The starting design is a 79-residue helical minibinder modelled against the flagellar protein FliT from a Rhodocyclaceae bacterium.

Starting binder: MLREIFEAAEDFDTPRMRRIRRLKRELEEALEESGGDDPELIAKYERVELIAGIEAMRQILKNARERVDFYEELLRRSR

Target: MNTLDDFEAMRGLSAGMLASARANDWERLTRLEHELANRRDALAAGPDHLAGLSRDECHRVGTIIREMQAHDHAIRQIVEPYLDSVRALLSRRARKRDLSRSYGAFAQSL

Backbone model:
């Protein structure tokens, strides 16, 4: 409803996502990411949501956006090494037991 | 726990995720027909679970990069 309220809700989801990544709570990370993506899509589909904001409200929204960008950067720094580790594990298991039939080709990102 | 991660990842409706779900379903059926005690089927099922988790994480990373770009555009327009 209120544009500032929408951004405050998005900030809460973004902060929760970072906390989840730090706690290795991948289930919660995934659920919160879906909700944040839904809110982003609703915002992108709507009209100019910033037009009716006061100067102080615009400043607050800018601060929230910068915080969410920092959260996304920090989440990537946590998730990328984890993803690399799991990929390495899958490569060792595939070579050892399976000659890269169905899921070996699959893991190579066909 | 792994099932819950995969179920949340089902909202990523991509061709790759559809293939993962299909393969998982086929392995589940094969395990039921074998009585759930075939070690090669169990190992393949566990690998498909890990692959599903990887794909979900890849989508999260992709979405994060896209959100940064989206937020930059919002800031530019609100200037």
């Amino acid at each position: 409803m209120n544009t500032l309220d929408d951004f405050e809700a998005m900030r809460g989801l973004s902060a929760g996502m970072l906390a989840s990544a730090r706690a290795n709570d991948w289930e919660r990370l995934t659920r919160l990411e879906h909700e944040l993506a839904n809110r982003r899509d609703a915002l992108a589909a709507g009209p100019d949501h910033l037009a009716g904001l006061s100067r102080d409200e615009c400043h607050r929204v800018g601060t929230i956006i910068r915080e969410m960008q920092a959260h996304d950067h920090a989440i990537r720094q946590i998730v990328e090494p984890y993803l690399d580790s799991v990929r390495a594990l899958l490569s060792r298991r595939a070579r050892k037991r399976d000659l890269s039939r169905s899921y070996g080709a699959f893991a190579q990102s066909l | 726990m792994l099932r819950e991660i995969f179920e949340a990842a089902e909202d990523f409706d991509t061709p790759r995720m559809r293939r993962i779900r299909r393969l998982k379903r086929e392995l589940e059926e094969a395990l039921e027909e074998s009585g759930g005690d075939d070690p090669e089927l169990i190992a393949k099922y566990e690998r498909v679970e890990l692959i599903a988790g990887i794909e979900a994480m890849r989508q999260i990373l992709k979405n994060a990069r896209e959100r940064v770009d989206f937020y930059e555009e919002l800031l530019r327009r609100s200037r």

The binder's third helix supplies most of the interface, running from target R97 and L90 past V79 and D72 to I65. Its first helix rests on target W26, T30 and H34, and its second meets target F106. All structures and binding effects here come from computation, not experiment. Each candidate is made from the best design so far, the incumbent, and judged against it.

Q: Binder R58, in helix 3, sits near the similarly charged target R87. Would ordering R58M give us a better binder?

A: No, a worse one is predicted. The candidate cannot be placed reliably, so why removing an apparent repulsion hurts is unexplained.

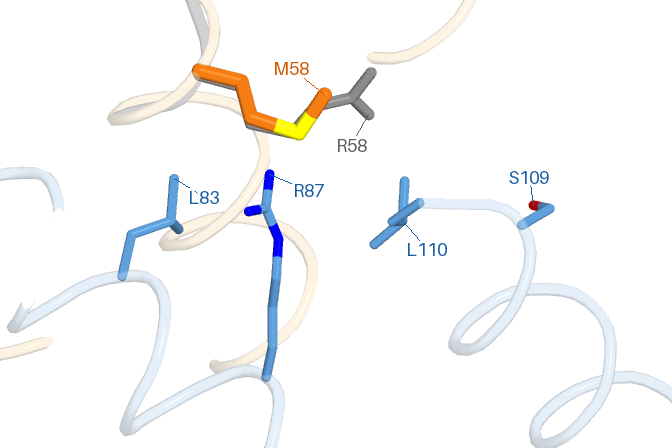
R58M near target L83, R87, S109 and L110, with the old side chain gray, the new one orange and target residues blue. These views use one predicted model apiece and draw its polar contacts as dashes; the text goes by what most predictions agree on, which may be fewer bonds.

Q: Binder A64, in helix 3, lies against target D72 and R76. Does A64Q reduce affinity?

A: Yes, predicted affinity falls sharply, and no dependable pose emerges. Glutamine may be too large for the space.

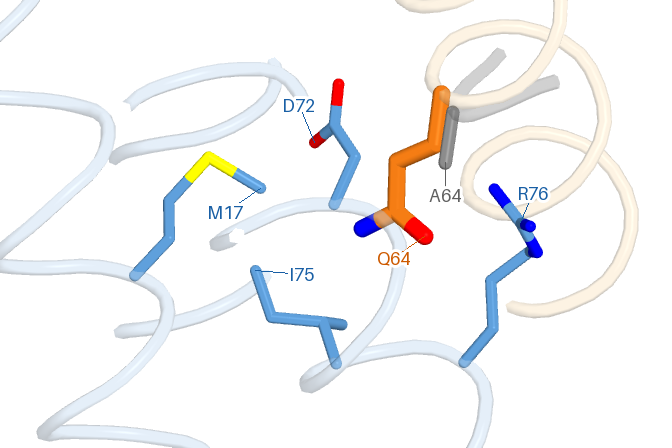
A64Q laid onto the earlier design's pose, beside target M17, D72, I75 and R76.

Q: Were the binder to carry A64R, putting a positive charge by that same target pair, D72 and R76, how would it fare?

A: Likely far worse than the incumbent, again with an uncertain pose. Two long replacements failing suggests that size matters more here than a possible salt bridge.

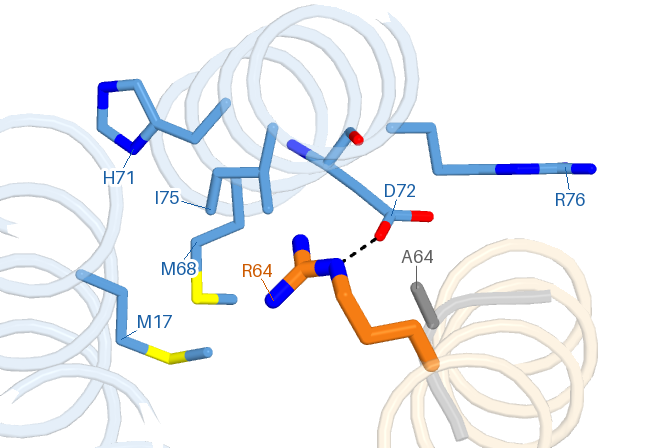
A64R among target M17, M68, D72 and R76.

Q: Binder E72, late in helix 3, hydrogen-bonds to target Q69. Is binding preserved with E72R?

A: No, it is predicted to weaken. No trustworthy structure shows why, though arginine cannot accept a hydrogen bond as glutamate does.

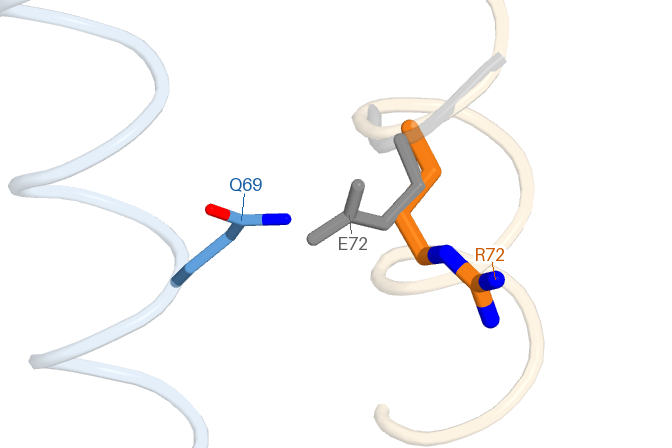
E72R beside target Q69.

Q: Binder F70, in helix 3, covers target R40, L43 and A44. Do we keep or toss F70I?

A: Toss; computed binding worsens. Isoleucine reaches only target R40, so the broad ring probably covers this patch better.

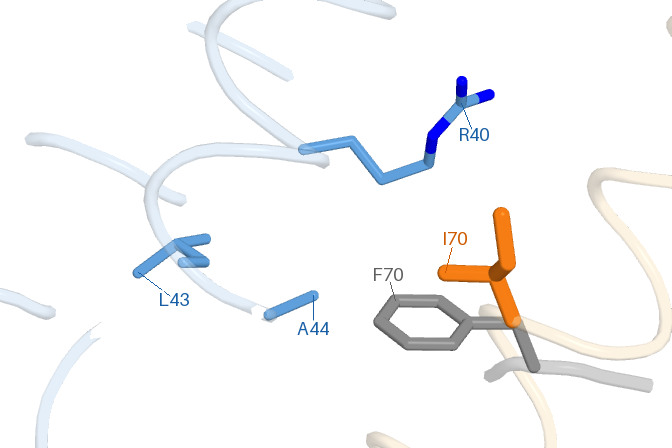
F70I with target R40, L43 and A44.

Q: Binder I20, in helix 2, touches target F106. Would I20K give us a better binder?

A: No, we expect a worse one. Its placement is unresolved, but a charged lysine plausibly suits this hydrophobic contact less well.

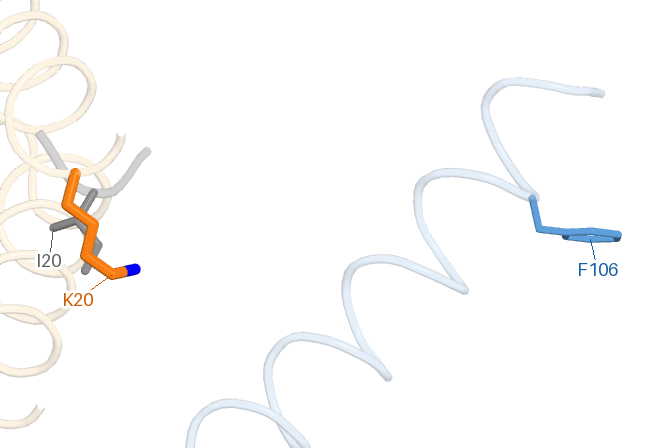
I20K beside target F106.

Q: Binder R47, in helix 3, contacts target L90, Y103 and the likewise positive R97. Does R47E reduce affinity?

A: No, predicted affinity rises greatly, and this becomes the incumbent. E47 retains target L90 and Y103 and forms salt bridges with R93 and R97, apparently turning repulsion into attraction.

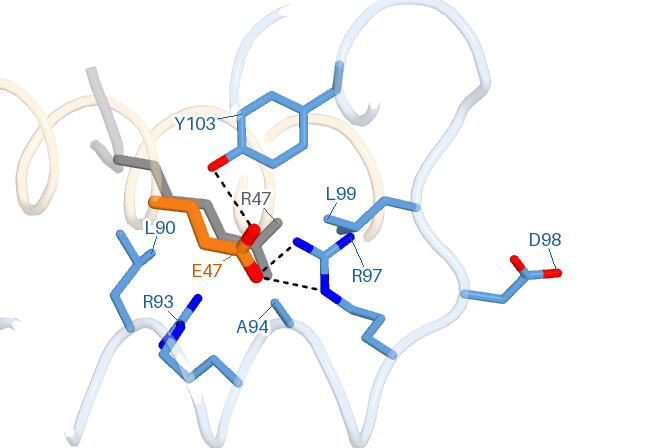
R47E among target L90, R93, R97 and Y103.

Q: Binder E47 now pairs with target R93 and R97. How would a candidate carrying E47M fare?

A: Likely far worse, with no reliable pose. Methionine offers packing without charge, so the earlier gain probably reflects the acid itself, beyond simply removing arginine.

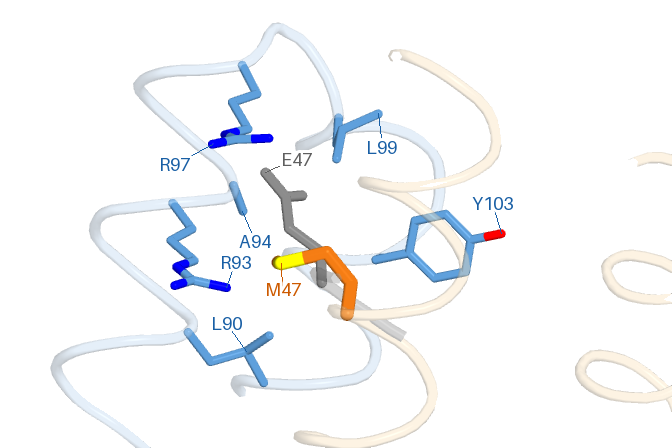
E47M among target L90, R93, R97 and Y103.

Q: Binder E4, early in helix 1, only grazes target N24 and W26. Is binding preserved with E4P?

A: Yes, essentially, in the prediction; the incumbent stays. P4 just brushes target E27. Proline is probably tolerated because the site is peripheral and near the helix's start.

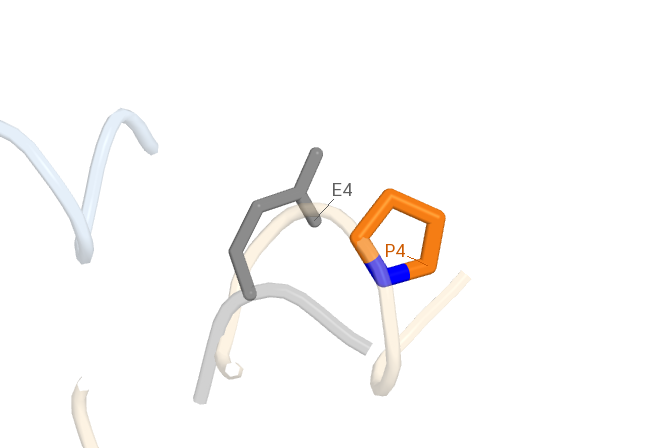
E4P, with the old binder laid onto the new pose and no target residue close enough to draw.

Q: In helix 3, binder I54 touches target L83, V86, R87 and L90, while binder F70 now touches target R40 and L43. Keep or toss I54E+F70Y?

A: Either; modelled binding is about the same, so the incumbent stands. E54 loses target V86 but forms a salt bridge with R87, and Y70 holds only target R40. The new charge pair may offset lost packing.

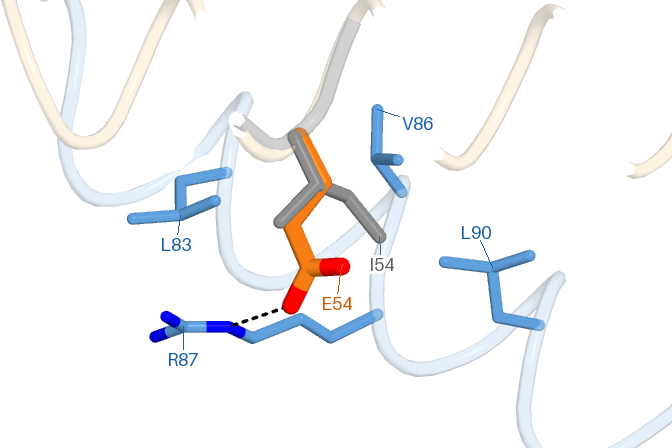
I54E among target L83, V86, R87 and L90.

Q: Binder D11, in helix 1, now touches target T30, and the binder's terminal R79 lies near target R66. Would ordering D11N+R79A give us a better binder?

A: Yes, a better one is predicted, and both edits carry forward. N11 adds a hydrogen bond to target T30, while A79 sheds a repulsion and makes no lasting contact. Either could explain the gain.

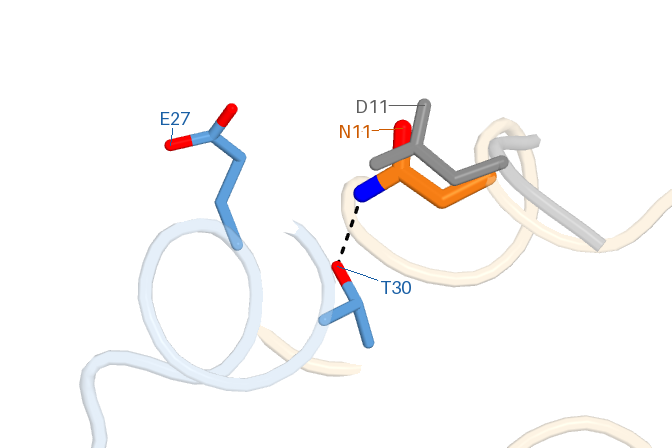
D11N beside target E27 and T30.

Q: Binder V68, in helix 3, rests on target H73, and its backbone hydrogen-bonds to target Q69. Does V68G reduce affinity?

A: No, computed affinity seems steady, and the incumbent keeps valine. Glycine makes no consistent target contact, suggesting those interactions contribute little.

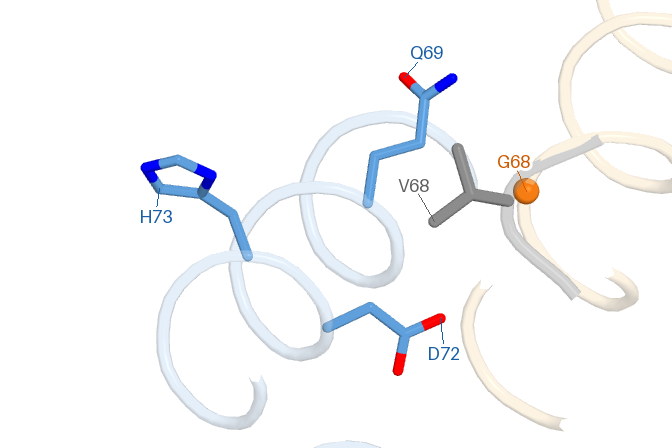
V68G near target Q69, D72 and H73.

Q: In helix 3, binder E46 forms a salt bridge with target R93, and binder R65 leans on the like-charged target R76. How would E46D+R65E fare?

A: Likely far worse than the incumbent. D46 scarcely reaches target R93, and E65 finds no stable partner. Aspartate may be too short, but lost packing on target R76 could also matter.

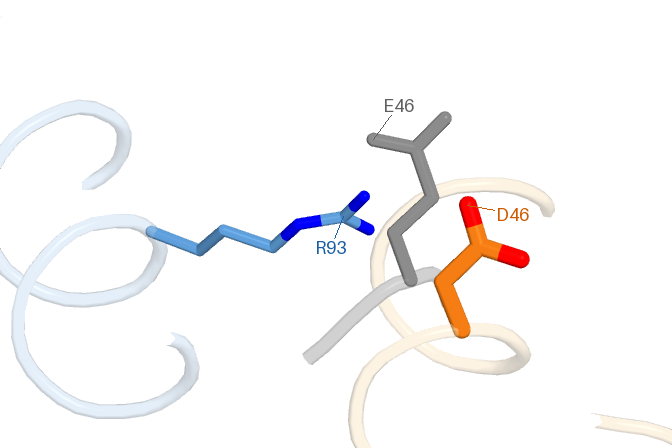
E46D beside target R93.

Q: Binder F12, in the loop after helix 1, touches target T30; binder M57, in helix 3, meets target V79, Y82, L83 and V86. Is binding preserved with F12Y+M57L?

A: Preserved and improved, by prediction, making this the incumbent. Y12 keeps target T30 and adds a hydrogen bond to E33, while L57 holds target V79, Y82 and L83. The added hydroxyl, the less flexible leucine or both may help.

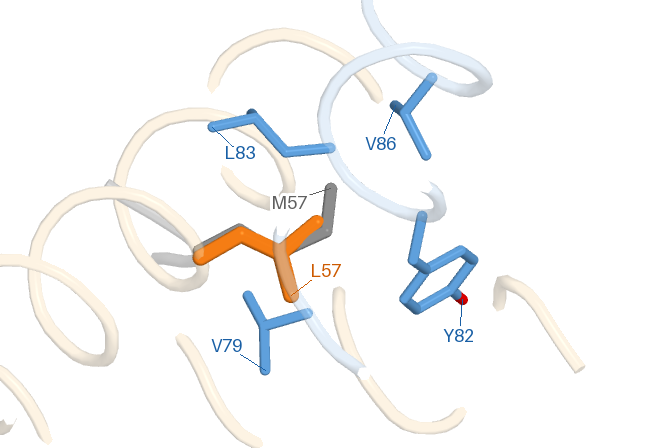
M57L among target V79, Y82, L83 and V86.

Q: Binder N11 hydrogen-bonds to target T30, and binder L50, in helix 3, nestles against target L89 and L90. Keep or toss N11R+L50R?

A: Toss; predicted binding worsens greatly. R11 loses the hydrogen bond and lies against target R31 and H34, while R50 leaves the leucines and sits near target R93. Both bring like charges together, so either may be responsible.

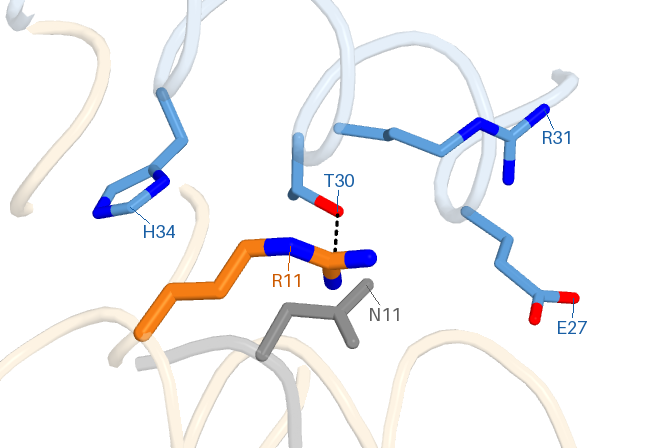
N11R near target E27, T30, R31 and H34.

Q: Binder E47 contacts target L90, R93 and A94 and forms a salt bridge with R97; binder L57 touches target V79, Y82 and L83. Would E47S+L57N give us a better binder?

A: No, we expect a far worse one. S47 only hydrogen-bonds to target R93, and N57 loses target Y82. Removing the acid and putting an amide on a hydrophobic patch are both plausible costs.

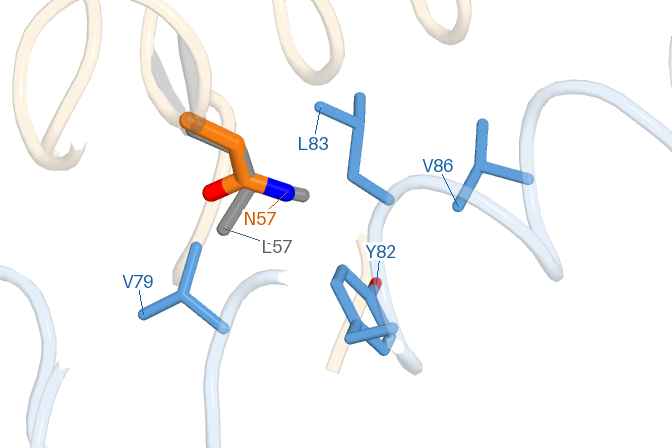
L57N among target V79, Y82, L83 and V86.

Q: Binder I5, in helix 1, sits against target W26 and Y82. Does I5L reduce affinity?

A: No, predicted affinity increases, and the edit is kept. L5 touches the same two rings, so the contacts do not explain the gain; its different branching may fit better.

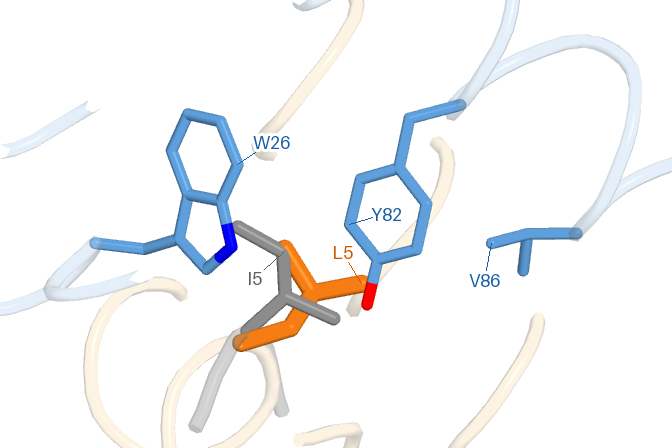
I5L beside target W26, Y82 and V86.

That candidate is the overall best. It carries I5L+D11N+F12Y+R47E+M57L+R79A, has a confidently modelled interface, and is predicted to bind far better than the start.

Final binder: MLRELFEAAENYDTPRMRRIRRLKRELEEALEESGGDDPELIAKYEEVELIAGIEALRQILKNARERVDFYEELLRRSA

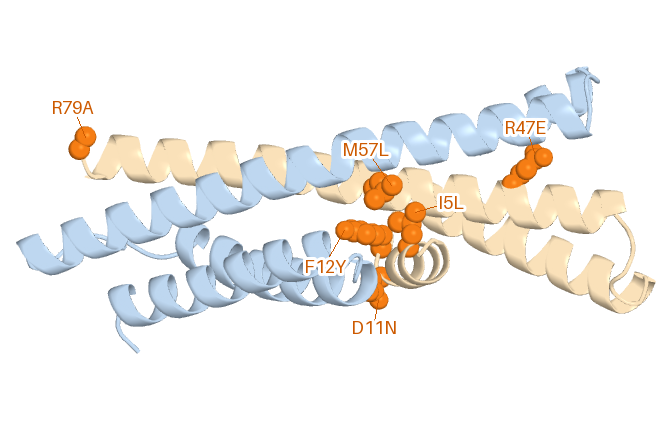
The final complex, with the target pale blue, the binder pale orange and side chains that differ from the start as orange spheres.

So what does FliT want? The predictions most clearly favor glutamate at binder position 47, facing the basic patch of target R93 and R97. Its exact partners vary: in the final model it lies against target R93 and hydrogen-bonds to Y103, while binder E46 supplies the salt bridge. Single edits also favor, on the binder, a small alanine at 64, phenylalanine over isoleucine at 70, leucine at 5, and keeping I20, R58 and E72.

Paired edits give less certain support for hydrophobic leucines at binder positions 50 and 57, for N11 and Y12 as hydrogen-bond partners of target T30 and E33, and for an uncharged side chain at 79. Binder positions 4 and 68 appear tolerant. The predictions argue against long side chains at 64, losing the acid at 47, shortening binder E46 while reversing the charge at 65, and placing arginines opposite the target's own at R31, R93 and R97.